Binder design notes: a three-helix minibinder against virulence-associated protein A'

The site on this target poses a mixed chemical problem. A flexible, proline-rich N-terminal stretch lies beside a greasy helical surface, and charged side chains of both signs stand around the edge. A binder has to cover the greasy part without burying polar groups that gain nothing, and it has to match each charge with its opposite. The target is virulence-associated protein A' from Dichelobacter nodosus, the bacterium that causes footrot in sheep. The binder is a 70-residue minibinder.

Target sequence: MAPQRMKNPPHPGLLIKSDLDGLGINITEAAKALDVTRAALSEIINGKRGISAKMAWKLSKAFTNSDPEFWLALQAKYDLSQVGEQCADKVRVLWQPSSLDNEGIEVNSSENKVK

Starting design: SEEEEYEEFKEDAREARKLVKEREGIDVSEEDFEEVASYTFEIFRESGSGYDYVALTYKFLLIMLEQSKR

Here is the predicted structure of the unmutated complex.
């Protein structure tokens, strides 16, 4: 069974908060360790600001069991959950696969043309 | 295979569900567990995998429960 999309993925700041609580590190100490302002870290933890690529690198350094891609993936899933698919209601399809993809052959996209 | 990897992941992640019941007294439904497990698996697959995924699943289960309680 294919994995299902989580309807309300958490803001990545909630995981940061959980990790800091587990370590007994307050926001002021964490901000210093991360080389960010307390305000910036607070906004991320409270879901008011997303994780930038720069912040993802800093988090991966501070939490060595993570990499920048981990934090960015959490942010991407959160961002998608905050925007409904209706944002694309006026977008026209520019390309779609032909019936050739029904065989599941992995080839260059230029070879999937129907004719 | 990805499906085989997911099933192995999910079986190991059930330990997190047991921990939620033991520590919080909440019996997470199979449906809610699978939602969180699939989310955690996709994150794990999209990034470097140094995180303890049982612990990560546990944290996301708690976060989900907190969000649903309001």
């Amino acid at each position: 069974m294919a994995p299902q999309r989580m309807k309300n993925p958490p803001h990545p700041g909630l995981l940061i908060k959980s990790d800091l609580d587990g370590l007994g590190i307050n926001i002021t100490e964490a901000a210093k360790a991360l080389d960010v302002t307390r305000a910036a870290l607070s906004e991320i933890i409270n879901g008011k600001r997303g994780i930038s690529a720069k912040m993802a690198w800093k988090l991966s350094k501070a939490f060595t069991n993570s990499d920048p891609e981990f934090w960015l993936a959490l942010q991407a899933k959160y961002d998608l959950s905050q925007v409904g698919e209706q944002c694309a209601d006026k977008v026209r399809v520019l390309w779609q696969p032909s019936s050739l993809d029904n065989e599941g052959i992995e080839v260059n996209s230029s070879e999937n043309k129907v004719k | 295979s990805e499906e085989e990897e997911y099933e192995e992941f999910k079986e190991d992640a059930r330990e997190a569900r047991k921990l939620v019941k033991e520590r919080e007294g909440i019996d997470v439904s199979e449906e809610d567990f699978e939602e969180v497990a699939s989310y955690t698996f996709e994150i794990f697959r999209e990034s470097g995998s140094g995180y303890d995924y049982v612990a990560l699943t546990y944290k996301f289960l708690l976060i989900m429960l907190e969000q649903s309680k309001r």

Every structure, contact and outcome below was computed by a model, and none has been tested at the bench.

On the target, P3, M6, P9 and P10 formed the loop side of the site, while L14, L15, F70, A73 and L74 formed the greasy helical side. D19 and K77 were the charges that mattered most. In the starting design, binder helix 2 ran across the middle: Y39 touched M6, P9, P10, L74 and K77, and I43 sat against F70, A73, L74 and K77. E42 and E46 both formed salt bridges with K77. On helix 3, K59 paired with D19, and F60 and I63 covered P10.

The first variant carried E34Y, on helix 2. E34 had no steady contact with the target. By the score, the variant was level with the starting design, which remained the best design so far. Y34 now touched target M1, but a single contact with a chain end may add little.

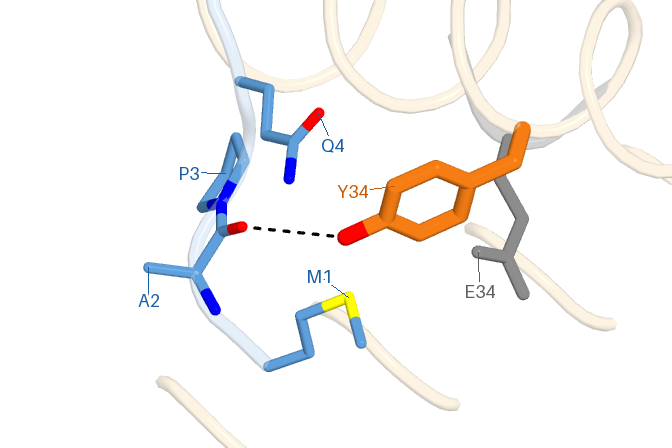
E34Y on the binder, with the old side chain in gray, the new one in orange and target residues M1, A2, P3 and Q4 in blue. Only one of the repeated predictions is pictured each time, with dashes for its possible hydrogen bonds; the text follows the consensus of the predictions, so the two can differ.

The second variant combined I43Q and K59E. I43 lay on the greasy F70, A73 and L74 surface, and K59 touched L15 and paired with D19. The variant was inferior by the score and was set aside. Q43 lost A73, and E59 hydrogen-bonded to S18 but sat close to D19. Repulsion between those two negative charges probably hurt, though the two mutations cannot be separated.

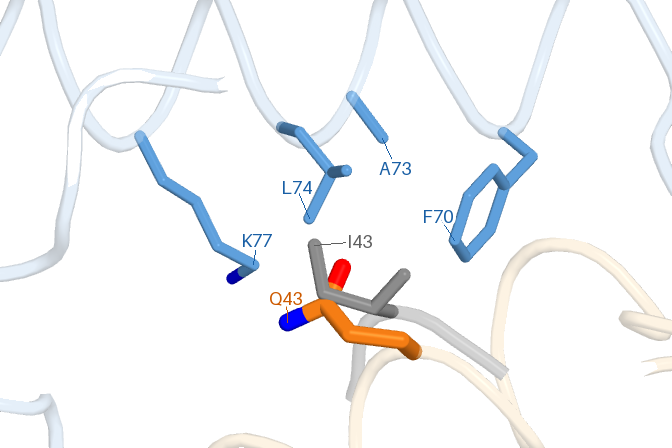
I43Q beside target residues F70, A73, L74 and K77.

Next came Y39S with Q67K. Y39 was the broad central contact described above, and Q67, near the end of helix 3, only grazed N8, P10 and L14. This variant was far less likely to bind, by the model, and the starting design was kept. Neither new side chain settled into a reliable position. Serine is too small to replace a tyrosine's reach, which probably accounts for much of the loss, although Q67K may have contributed.

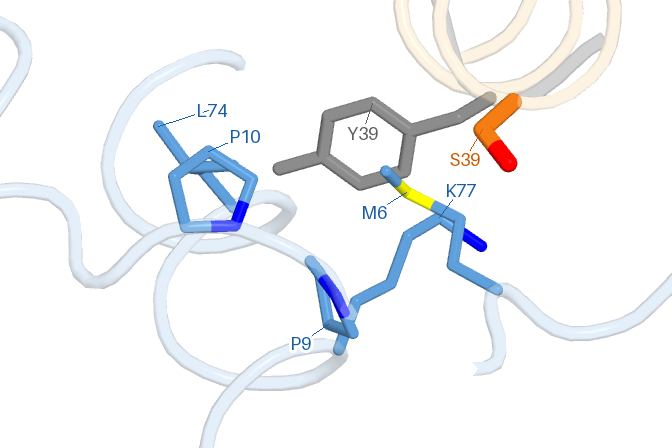
Y39S beside target residues M6, P9, P10, L74 and K77.

The fourth variant paired Y39M with G50M, the latter in the loop after helix 2, where G50 lay at the edge of N65. By the model, it was less likely to bind than the best design so far, which did not change. M39 still reached M6, P9, P10 and K77 but no longer L74, and M50 gained nothing clear. Methionine is greasy but lacks the flat ring, which may be why it fell short.

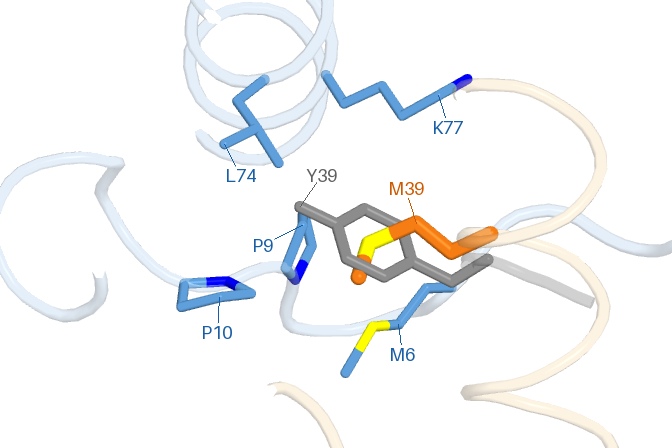
Y39M beside target residues M6, P9, P10, L74 and K77.

Q67L was then tried alone, at the position that grazed N8, P10 and L14. The score could not separate this variant from the best design so far, and the starting design stayed in place. L67 made firmer contact with P10 and L14, yet the prediction did not move. The contacts do not explain why.

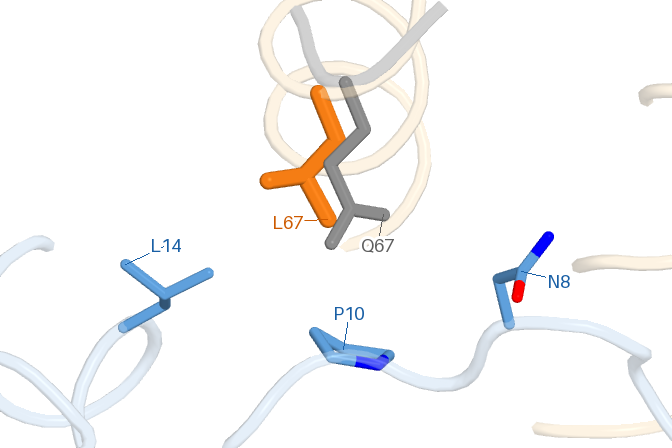
Q67L beside target residues N8, P10 and L14.

The sixth variant held three mutations: I43V, S47A and F60N. I43 covered the greasy helical patch, S47 touched E69 and F70, and F60 lay on P10. The variant proved inferior by the score and was not carried forward. V43 lost A73, A47 kept both of its contacts, and N60 had no steady contact left. Putting a polar side chain in place of a greasy one beside P10 is a plausible cause, but the shorter V43 may share it.

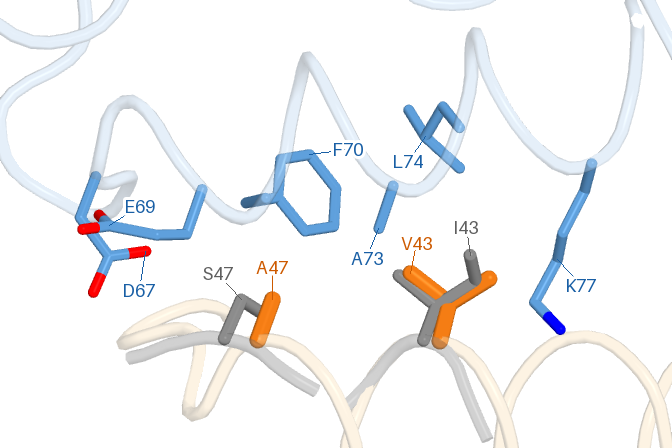
I43V and S47A beside target residues D67, E69, F70, A73, L74 and K77.

E42L was a single mutation on helix 2, replacing one of the two glutamates paired with K77. The variant was superior by the score and became the best design so far. L42 turned to P3, and nearby E2, Y6 and S38 gained contacts with the target's N-terminal stretch. Greasy leucine probably suits proline, while E46 was still there to answer K77.

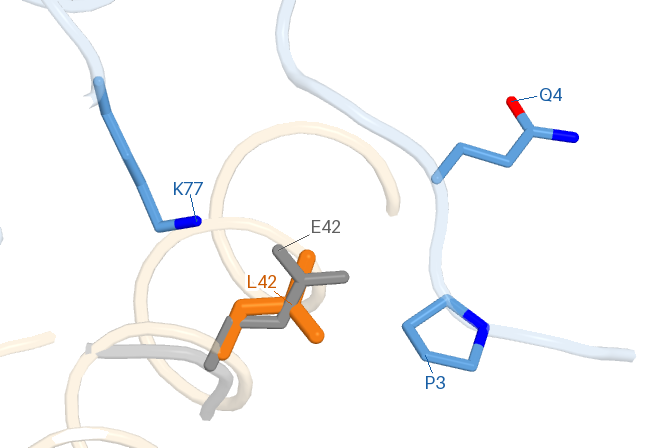
E42L beside target residues P3, Q4 and K77.

On that new background, S38N, S47T and G50S were made together. The S38 side chain hydrogen-bonded to the backbone of Q4 and touched P3, S47 touched E69 and F70, and the G50 backbone bonded to that of N65. Less likely to bind, by the model, this variant was dropped. The three positions kept most of their own contacts, but E35 lost its hydrogen bond to the backbone of K7 and G48 lost its bond to D67. Which mutation was responsible is unclear.

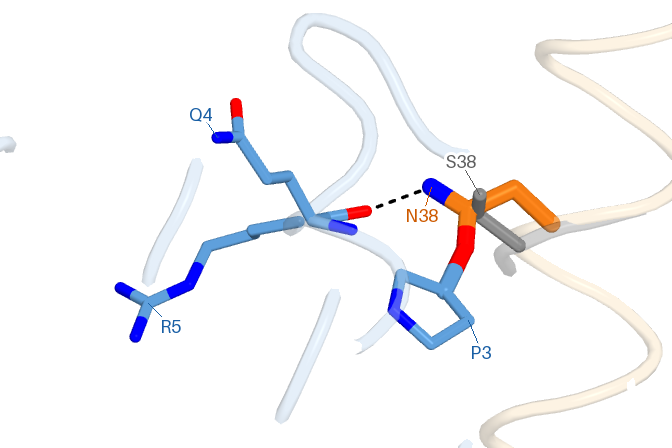
S38N beside target residues P3, Q4 and R5.

The ninth variant combined Y6A, S47Y and I63M. Y6, on helix 1, touched M1, A2 and P3; S47 touched E69 and F70; I63 covered P10 and L14. By the score it was inferior, so the E42L design was retained. Y47 gained A73 and M63 gained L15, but A6 touched nothing steadily, and E2, E3 and S38 also lost contacts with the N-terminal stretch. Alanine's small size at position 6 may be the reason, though this was not isolated.

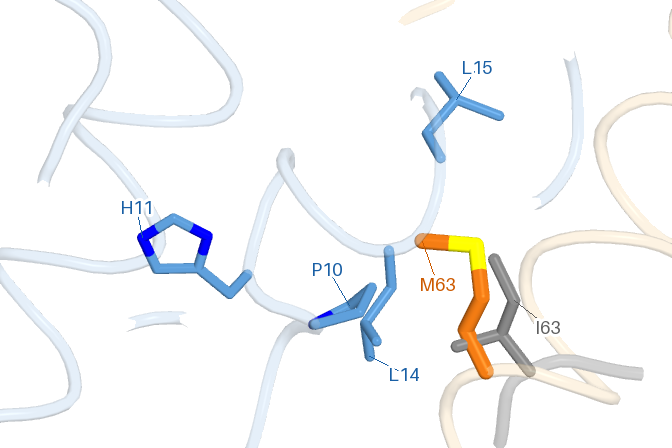
I63M beside target residues P10, H11, L14 and L15.

E35K and Y39H followed. The E35 side chain hydrogen-bonded to the backbone of K7 and touched M6, while Y39 held its central place. The model rated this variant less likely to bind, and the best design so far was unchanged. K35 kept only a trace of M6, and H39 reached just M6 and K77. Histidine is smaller and more polar than tyrosine, which probably suits this greasy spot less well, but the loss at E35 could matter too.

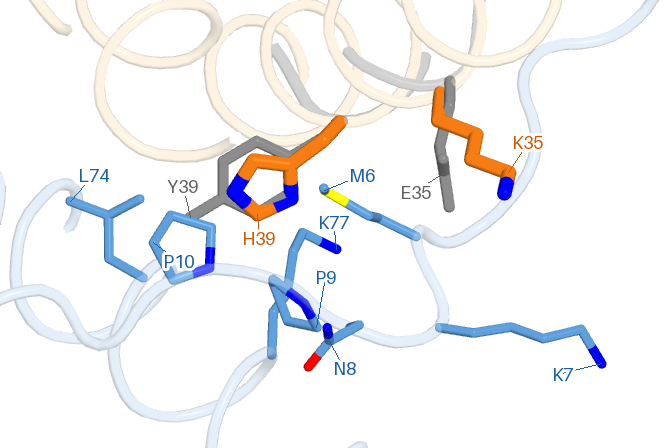
Y39H and E35K beside target residues M6, K7, N8, P9, P10, L74 and K77.

F60L changed one residue on helix 3, where F60 lay on P10. It was inferior by the score, and F60 was kept. L60 still touched P10, but Y39 lost P10, K59 lost a hydrogen bond to S18, and Q67 lost L14. The direct contact therefore does not explain the result; the losses around it might.

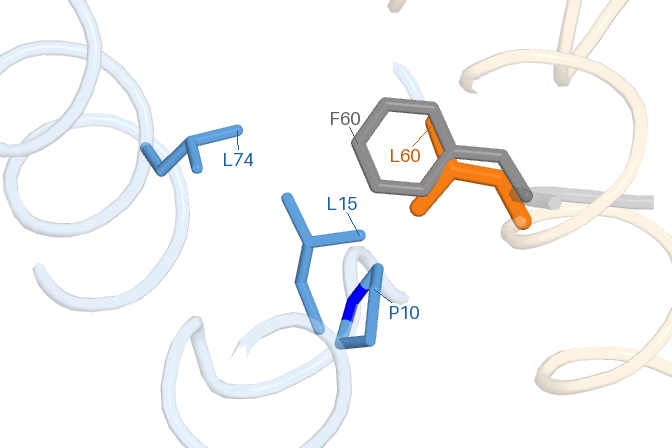
F60L beside target residues P10, L15 and L74.

E46D shortened the remaining acid that paired with K77. The variant was neither more nor less likely to bind, by the model, and E46 stayed. D46 only just reached K77. The charge was the same, which may be why so little changed.

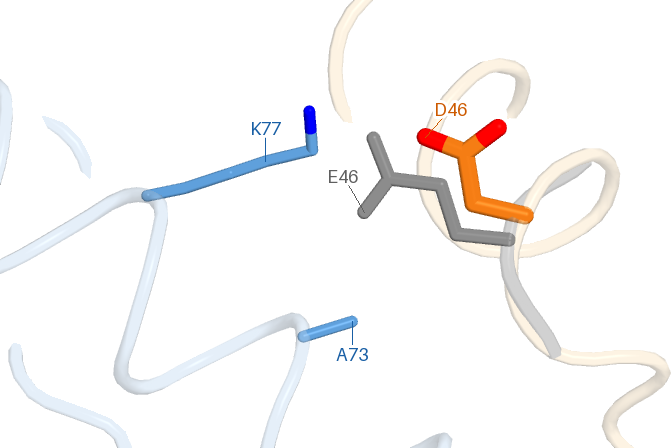
E46D beside target residues A73 and K77.

L42F was then joined with E46R. L42 lay on P3, and E46 held the salt bridge with K77. The variant was far inferior by the score and was discarded. F42 still touched P3, while R46 had no steady contact, and E2, E3 and Y6 lost theirs. Placing a positive charge near K77 probably hurt, though L42F was not tested alone.

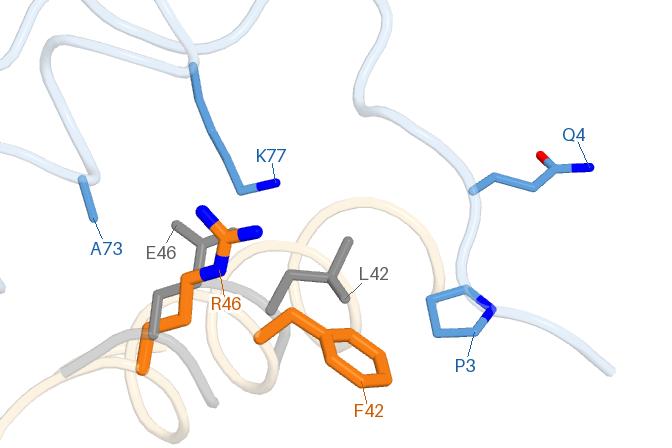
L42F and E46R beside target residues P3, Q4, A73 and K77.

E66D was made on helix 3, at a position with no steady contact to the target. By the score, this variant matched the best design so far, which was left as it was. D66 made no steady contact either, as might be expected of a like-for-like change away from the interface.

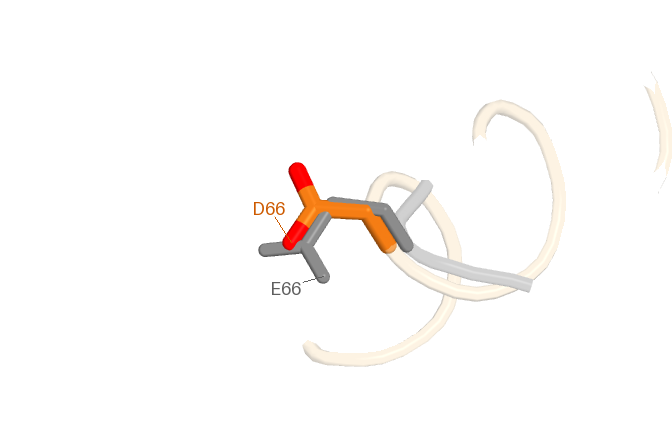
E66D on binder helix 3, with no target residue close enough to be drawn.

Y6F, Y51Q and F60I were combined next. Y6 touched M1, A2 and P3, and F60 touched P10. Y51, in the loop, hydrogen-bonded to D19, shared a backbone bond with N65, and touched N65, S66 and F70. This variant was more likely to bind, by the model, and became the best design so far. F6 kept A2 and P3, and I60 reached M6 as well as P10. Q51 kept the backbone bond and F70 but lost D19. More contacts were lost than gained, so they do not explain the improvement, and no one mutation can be credited.

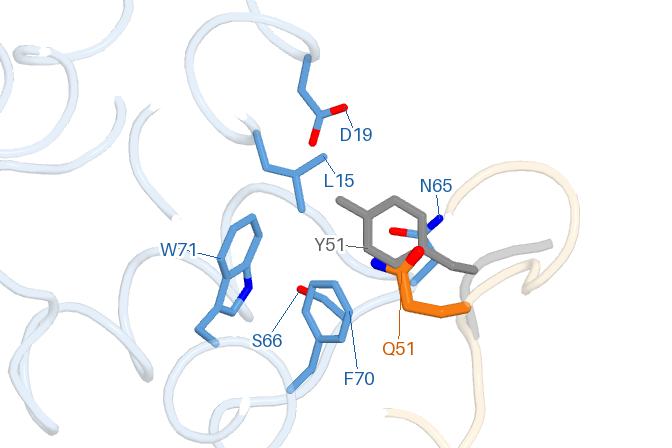
Y51Q beside target residues L15, D19, N65, S66, F70 and W71.

The sixteenth variant carried F44L and E46D, both on helix 2. F44 had no steady contact, and E46 was paired with K77. The variant was superior by the score and replaced the best design so far. L44 now touched F70, and D46 kept the salt bridge. E46D alone had changed nothing on an earlier background, so F44L may have brought much of the gain, perhaps through its greasy contact.

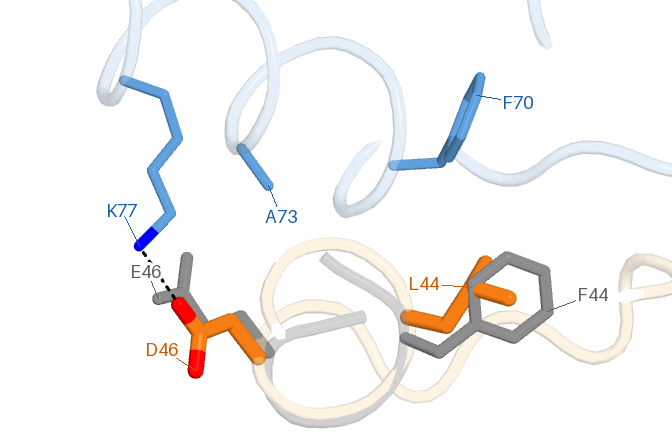
E46D and F44L beside target residues F70, A73 and K77.

That last variant was the best overall, and its predicted binding was far better than that of the starting design. It carried Y6F, E42L, F44L, E46D, Y51Q and F60I.

Final design: SEEEEFEEFKEDAREARKLVKEREGIDVSEEDFEEVASYTFLILRDSGSGQDYVALTYKILLIMLEQSKR

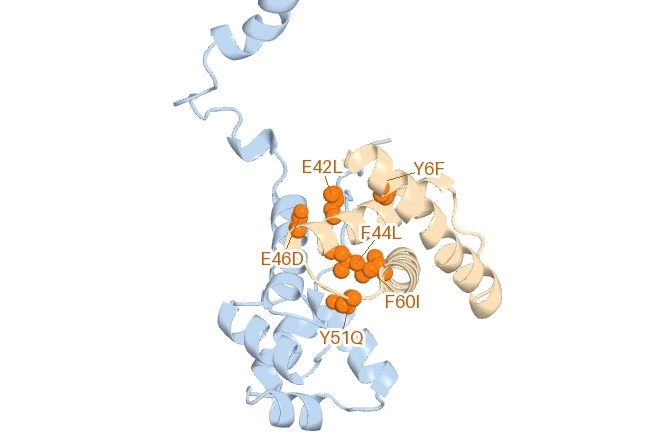
The whole final complex, with the target in pale blue, the binder in pale orange and the side chains that differ from the start as orange spheres.

For this target, the predictions favor a binder whose second helix carries the interface. Position 39 wants tyrosine: serine, methionine and histidine all came with losses, though each had a partner mutation. Position 43 seems to want isoleucine against F70, A73 and L74, since glutamine and valine both appeared in weaker combinations. Leucine at 42 suits P3, the clearest single gain, and leucine at 44 may help at F70. Position 46 should stay acidic to face K77, with glutamate and aspartate about equal; arginine there is best avoided. On helix 3, lysine at 59 suits D19, and a negative charge is a risk. Position 60 is less settled: isoleucine came with a gain, leucine alone with a loss, and asparagine with a loss in company. At position 6, an aromatic ring looks safer than alanine against the N-terminal stretch. Changes at S47 and G50 appeared only in weaker combinations, so leaving both alone is the cautious choice.